The target is an Ig-like domain-containing protein from Neoptera, the group that includes most winged insects, and the sequence here may be just one domain of it. The binding site spans strands, loops and short helical turns, along with the tail of the chain.

Target sequence: MFSGVIFLTLLLGVRAEDDTSGPVFVREPPNRIDFSNTTGAVVECSAHGNPTPDIIWVRSDGTAVGDVPGLRQVLANGNLVFPPFRAEDYRQEVHAQVYVCLAKNSVGSVHSRDVNVRAGWW

The starting binder is a 91-residue helical minibinder: NIALIIFLIFLLLIEMAIARALYEQSDEAMDAYVAERQKVKRYRGSREQRERLKERYRRAKRRNARLDERFIAQMIRVERMRDELAAALAA

Co-folded model of the target and the binder:
């Protein structure tokens, strides 16, 4: 009697539910963004997973990007924001750069396509 | 006032056309610089050939820096022209 229950349990593969899942992009950024210094831009990146993934922005070499006052901000929601800026404040390493969005949780990580960001004068 | 505004719009269009040409050149120069950097990073052959690749990379880096400076200067010119036009419209 116990042998049948144990055998059936093993055969059916009954296990504690695994309710975690790796990240999947909900809103993946595009390959190229051109924007005007007069308007700025918002680059959206969001992902779904359990636990909820963290969004990290990196350069193509994998180094993390952070805030540059007035020129680039990584928001808590994972969006990358380029505020409007005066032409004299242009920085090539900020405004003509390839970015990648990483979504990461305890289960795994995924990276977005390359995001070629370029600011201009219009 | 109207003659000035028309004149400023005409000049702004010219400066924006120059800015577009420099934007395209600077974008090309950046791509070339990145490509040459990757060639140096990947190369595993002779030291002599590696030094030739490094020199090509240095030339691409200098060209990128020069075109970036020209593009920034042109962005500033366009911005000044926009400011002048805005002042004329507000007057």

The binder's two helices face a site that includes the target's R32, D34 and R118 on strands, the stretch from F85 to Q92, and the tail residues W121 and W122. All structures and binding effects here are computed, not measured, and may be mistaken. Each mutant is compared with the incumbent, the best design so far. Edited positions always belong to the binder.

On the binder's first helix, R20 rests against the target's W121. Would R20D make a stronger or a weaker candidate?

Result: Stronger, the prediction says, and this mutant becomes the incumbent. D20 still touches W121. Elsewhere, the binder's D68 gains a hydrogen bond to target Q92, and its F71 meets target G120. Shedding a long, positive side chain may help the helices settle against this arginine-rich site.

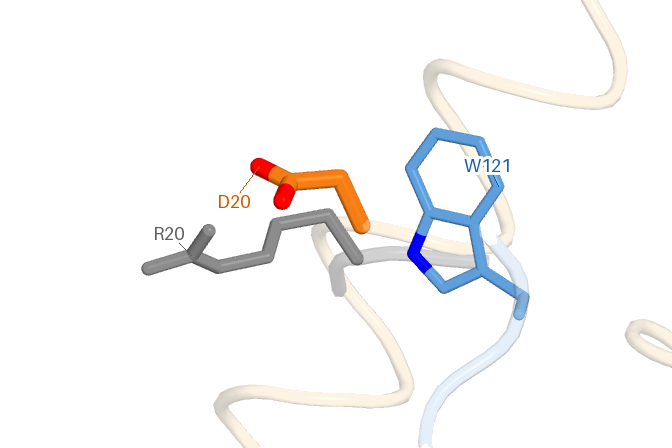
R20D beside target W121, with the old side chain in gray, the new one in orange and target residues in blue. Throughout, dashed lines are the polar contacts of just the one model drawn; the text follows the consensus of the predictions, so the two can differ.

M30, further along that helix, only grazes the target's A96. How does M30F change binding?

Result: Predicted binding stays about as it is, so M30 remains. The ring reaches target A96, Q97 and V98, while the binder's D68 switches its hydrogen bond from target Q92 to Y90. Covering more surface here brings no evident gain.

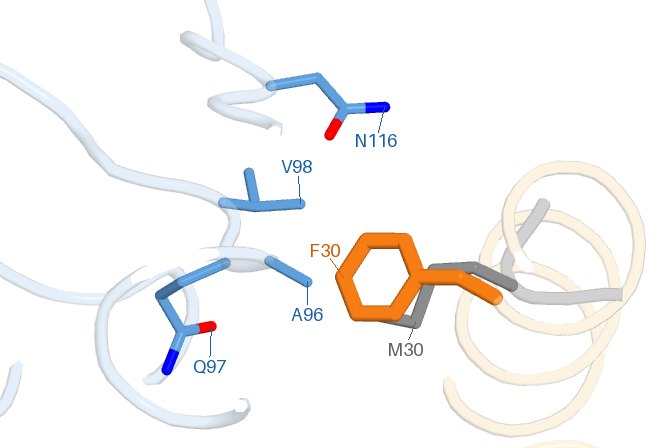
M30F with target A96, Q97, V98 and N116.

I72, on the second helix, leans on the target's Y90. With I72M, would the binder hold on more firmly?

Result: Yes, more firmly in the model, and the edit is kept. M72 touches target E88 as well as Y90, and the binder's D68 now lies against Y90 and hydrogen-bonds to it. Isoleucine branches close to the backbone, so removing it may ease the helix and give D68 room.

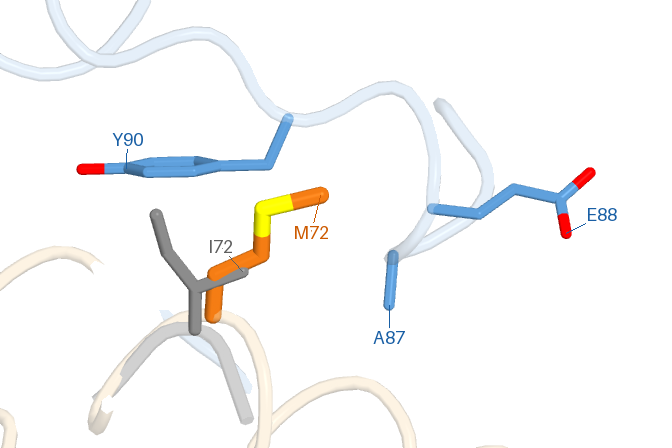
I72M with target A87, E88 and Y90.

R82, on the second helix, hydrogen-bonds to the backbone of target W121 and lies against W122. Is R82L a stronger or a weaker candidate?

Result: Weaker, by prediction, so R82 stays. Leucine finds no lasting contact with the target. The binder's M75 also loses target N37 and F85, and its D68 no longer rests on Y90. Leucine cannot donate arginine's hydrogen bond, which probably helps secure the tail.

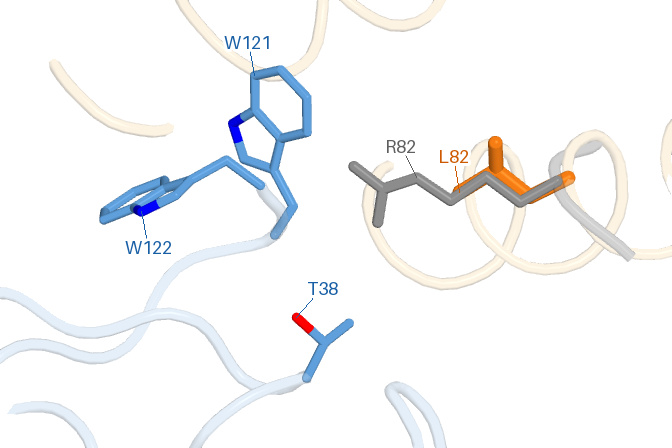
R82L with target T38, W121 and W122.

M75 sits mid-interface on the second helix, among the target's N37, F85, A87, Y90 and W121. What does M75F do to binding?

Result: It leaves computed binding roughly unchanged and is not kept. Phenylalanine retains those neighbours and adds target G120, but the binder's F71 loses G120 and its D68 eases away from Y90. The pocket seems to accept either large hydrophobic side chain.

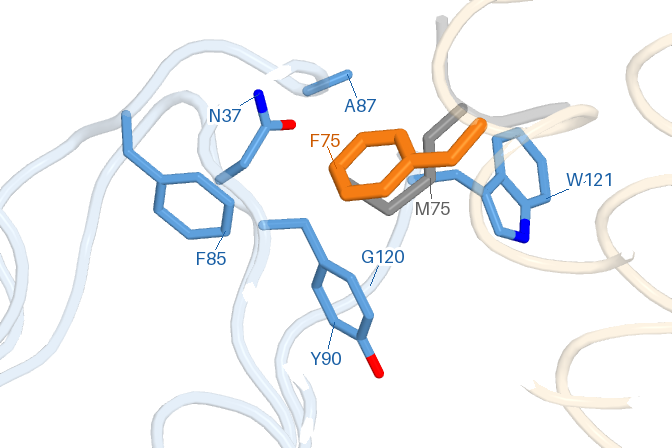
M75F with target N37, F85, A87, Y90, G120 and W121.

In the incumbent, D20 just brushes target W121. Would D20N tighten the binder's hold?

Result: No, the predicted hold is about as firm as before, and D20 stays. Asparagine makes the same faint contact. Since a neutral side chain does as well, the earlier gain probably came from losing arginine rather than from adding a negative charge.

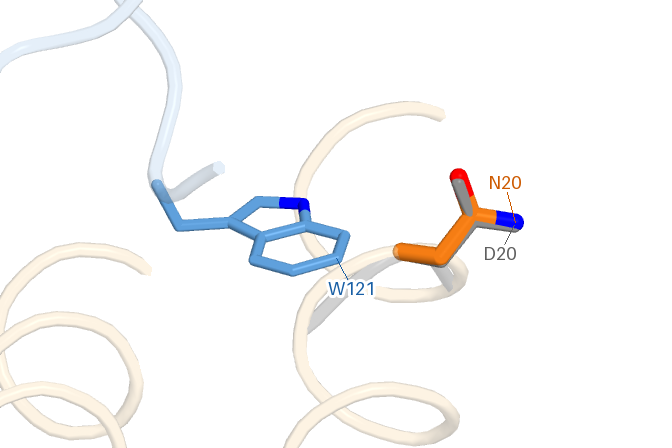
D20N beside target W121.

Next door, the small A19 sits against target W121. Would A19N be a stronger or a weaker candidate?

Result: Far weaker in the model, and it is dropped. N19 gains a hydrogen bond to the backbone of W121, but the binder's F71 loses that tryptophan and its M75 loses target N37 and F85. A larger, polar side chain probably nudges W121 out of place, at a cost the new bond cannot repay.

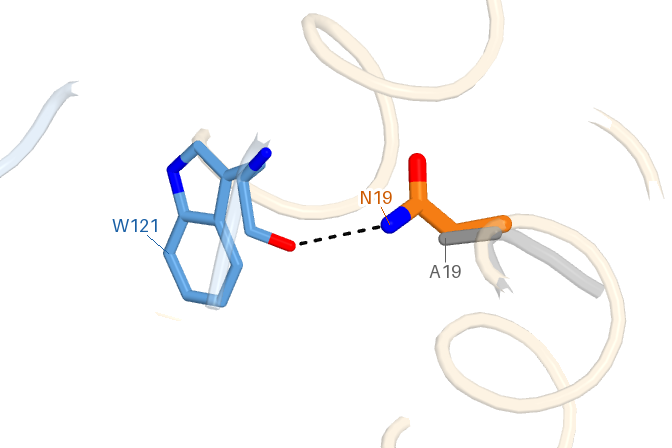
A19N beside target W121.

Back at R82, which holds the backbone of target W121 and touches W122, how does R82W change binding?

Result: It erodes predicted binding severely, so arginine stays. Tryptophan makes no stable target contact, and M75 again loses target N37 and F85. As with leucine, hydrophobic bulk seems a poor substitute for arginine's flexible reach and hydrogen bonding.

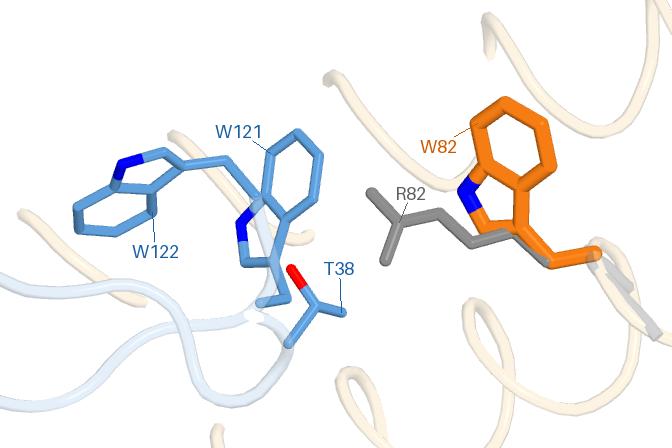
R82W with target T38, W121 and W122.

E79, on the second helix, lies against target R86 and A87, forming a salt bridge with the first and a hydrogen bond to the backbone of the second. Would E79W grip more firmly?

Result: No, the predicted grip is far weaker, and the edit is discarded. The model cannot place this mutant reliably, so there are no new contacts to interpret. Presumably the loss of the carboxylate matters, since tryptophan can neither pair with R86 nor accept that hydrogen bond.

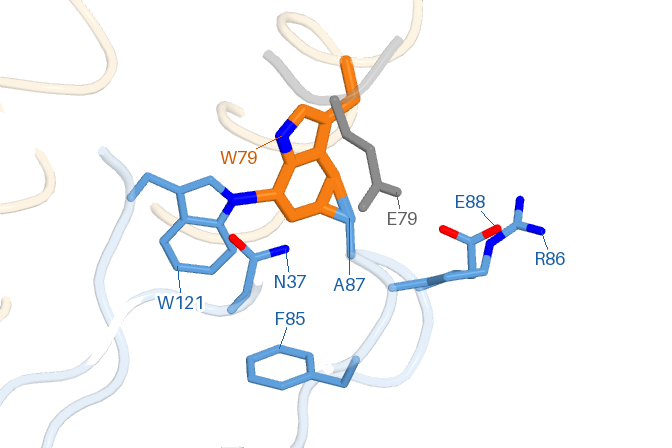
E79W with target N37, F85, R86, A87, E88 and W121.

Its neighbour V78 makes only glancing contact with target W121. Is V78T a stronger or a weaker candidate?

Result: Weaker, the computation suggests, so valine stays. T78 makes fuller contact with W121, yet the binder's M75 loses target N37 and F85. Threonine has nearly valine's shape but less hydrophobic surface, which may be needed to support the surrounding side chains.

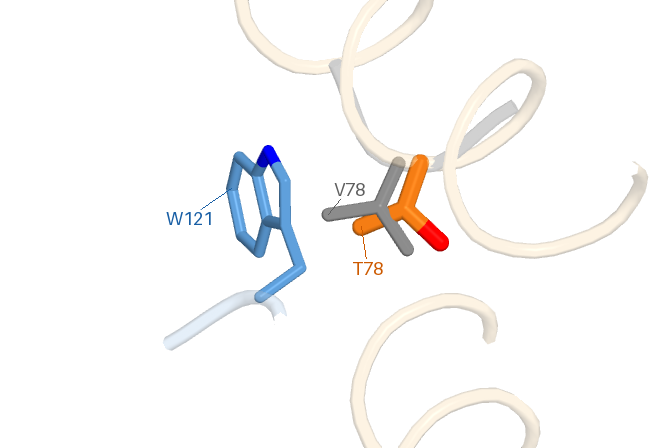
V78T beside target W121.

F71, on the second helix, spans the target's Y90, G120 and W121. What does F71V do to binding?

Result: It sharply reduces predicted binding and is rejected. Valine reaches only W121. The binder's Y23 also loses target G120, and its M72 loses E88. The large ring apparently fills the space between Y90 and the tail, which valine is too short to bridge.

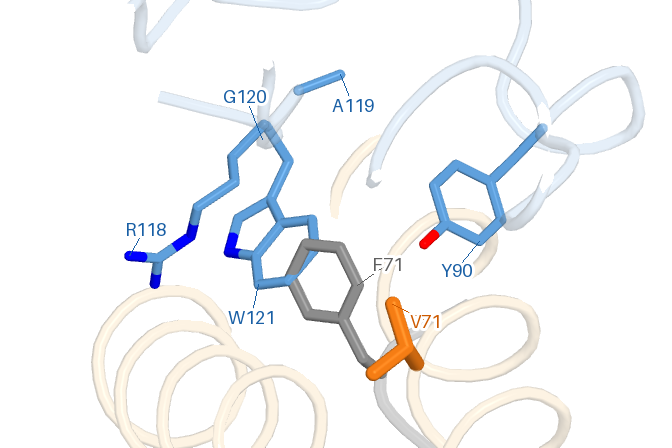
F71V with target Y90, R118, A119, G120 and W121.

Y23, on the first helix, hydrogen-bonds to target D34 and lies across R118, G120 and W122. Would Y23R hold the target more firmly?

Result: No, much less firmly in the model, so tyrosine stays. Arginine forms a salt bridge with D34 but brings its positive charge close to target R32. The ring's contacts vanish, and the binder's D68 lets go of Y90. Repulsion and lost packing probably outweigh the new ion pair.

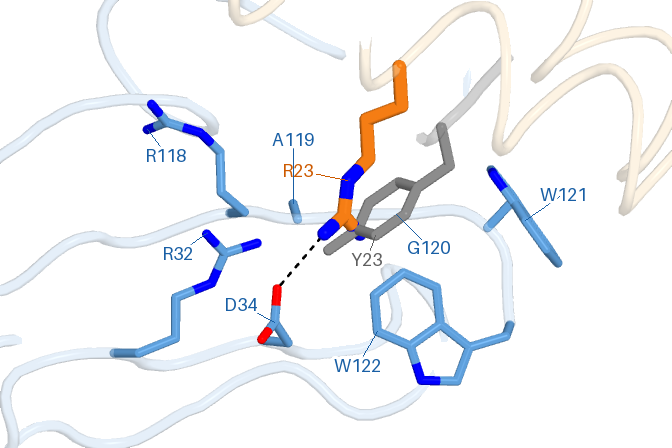
Y23R with target R32, D34, R118, A119, G120, W121 and W122.

N64, on the second helix, hydrogen-bonds to target Q92. Would N64D be a stronger or a weaker candidate?

Result: Neither; it is predicted to be about equivalent, and N64 remains. Aspartate keeps the bond, while the binder's M30 gains target Q97 and its M75 loses N37 and F85. Either small polar side chain seems able to partner Q92.

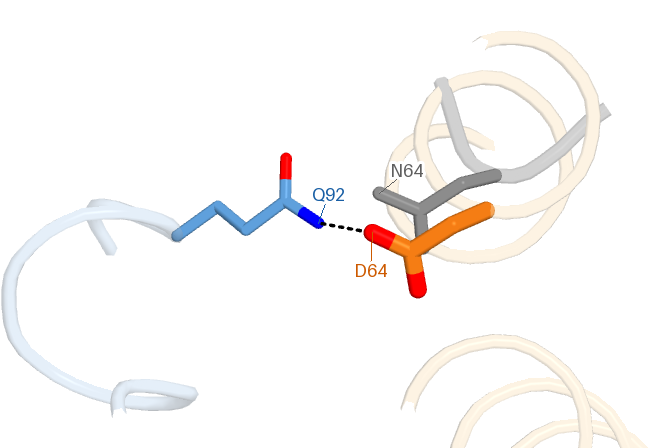
N64D beside target Q92.

M16, on the first helix, rests on target W121. How does M16Y change binding?

Result: Modelled binding is much the same, so methionine is retained. Tyrosine also rests on W121, and the binder's Y23 picks up contact with that residue too. This side of the tryptophan appears to take either a chain or a ring.

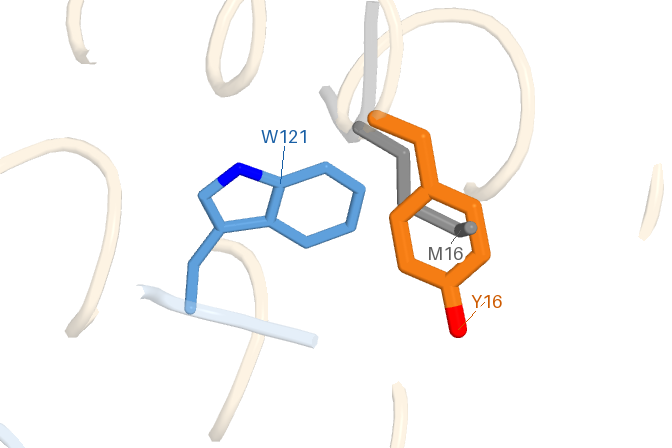
M16Y beside target W121.

The incumbent's M72 touches target E88 and Y90. With M72A, would the binder hold on more firmly?

Result: Yes, more firmly by prediction, and this mutant becomes the incumbent. Alanine keeps Y90 and gives up E88, so reaching E88 was probably not methionine's advantage. The contacts do not explain the gain, but the progression from isoleucine to methionine to alanine fits a preference for helix-friendly side chains that crowd Y90 less.

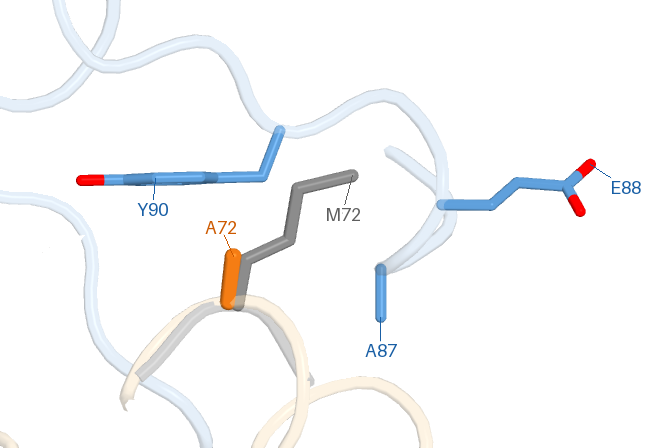
M72A with target A87, E88 and Y90.

V78 still only skims target W121. Is V78A a stronger or a weaker candidate?

Result: Weaker in the model, and valine stays. A78 contacts W121, but the binder's M30 loses target A96, its F71 loses G120, and its R82 loses the hydrogen bond to W121. Together with threonine, this suggests that valine's hydrophobic bulk supports the interface indirectly.

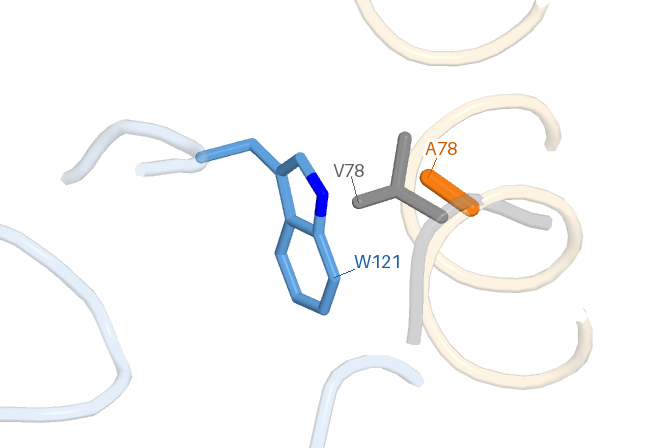
V78A beside target W121.

The best design overall carries R20D/I72A, the latter reached by way of methionine. It is predicted to bind far better than the starting design, with a confidently modelled interface.

Final sequence: NIALIIFLIFLLLIEMAIADALYEQSDEAMDAYVAERQKVKRYRGSREQRERLKERYRRAKRRNARLDERFAAQMIRVERMRDELAAALAA

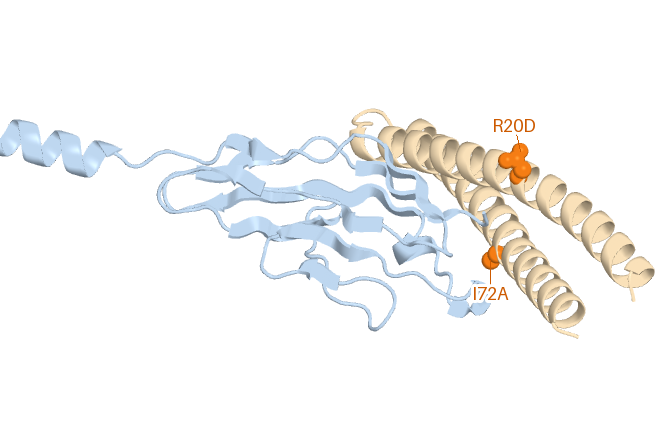
The final complex, with the target in pale blue, the binder in pale orange and the side chains that differ from the start as orange spheres.

What does this target want? The predictions favor a hydrophobic cradle around its W121 and Y90: a tiny alanine at binder position 19, a large ring at 71, methionine or phenylalanine at 75, and valine in support at 78. Around that core they favor well-matched polar groups, with Y23 bonding to target D34, E79 pairing with target R86, and R82 holding the backbone of the tail. The binder's D27 and D83 also form salt bridges, with target R32 and R86, though neither was varied.

At the margins, the predictions favor a short polar side chain at 20 and alanine at 72, while positions 16, 30 and 64 tolerate the swaps tried. They argue against enlarging 19, shrinking 71 or 78, placing a positive charge at 23 near target R32, and trading the charged residues at 79 and 82 for hydrophobic ones. A new contact alone is a poor guide here, because what the neighbouring residues lose can matter more.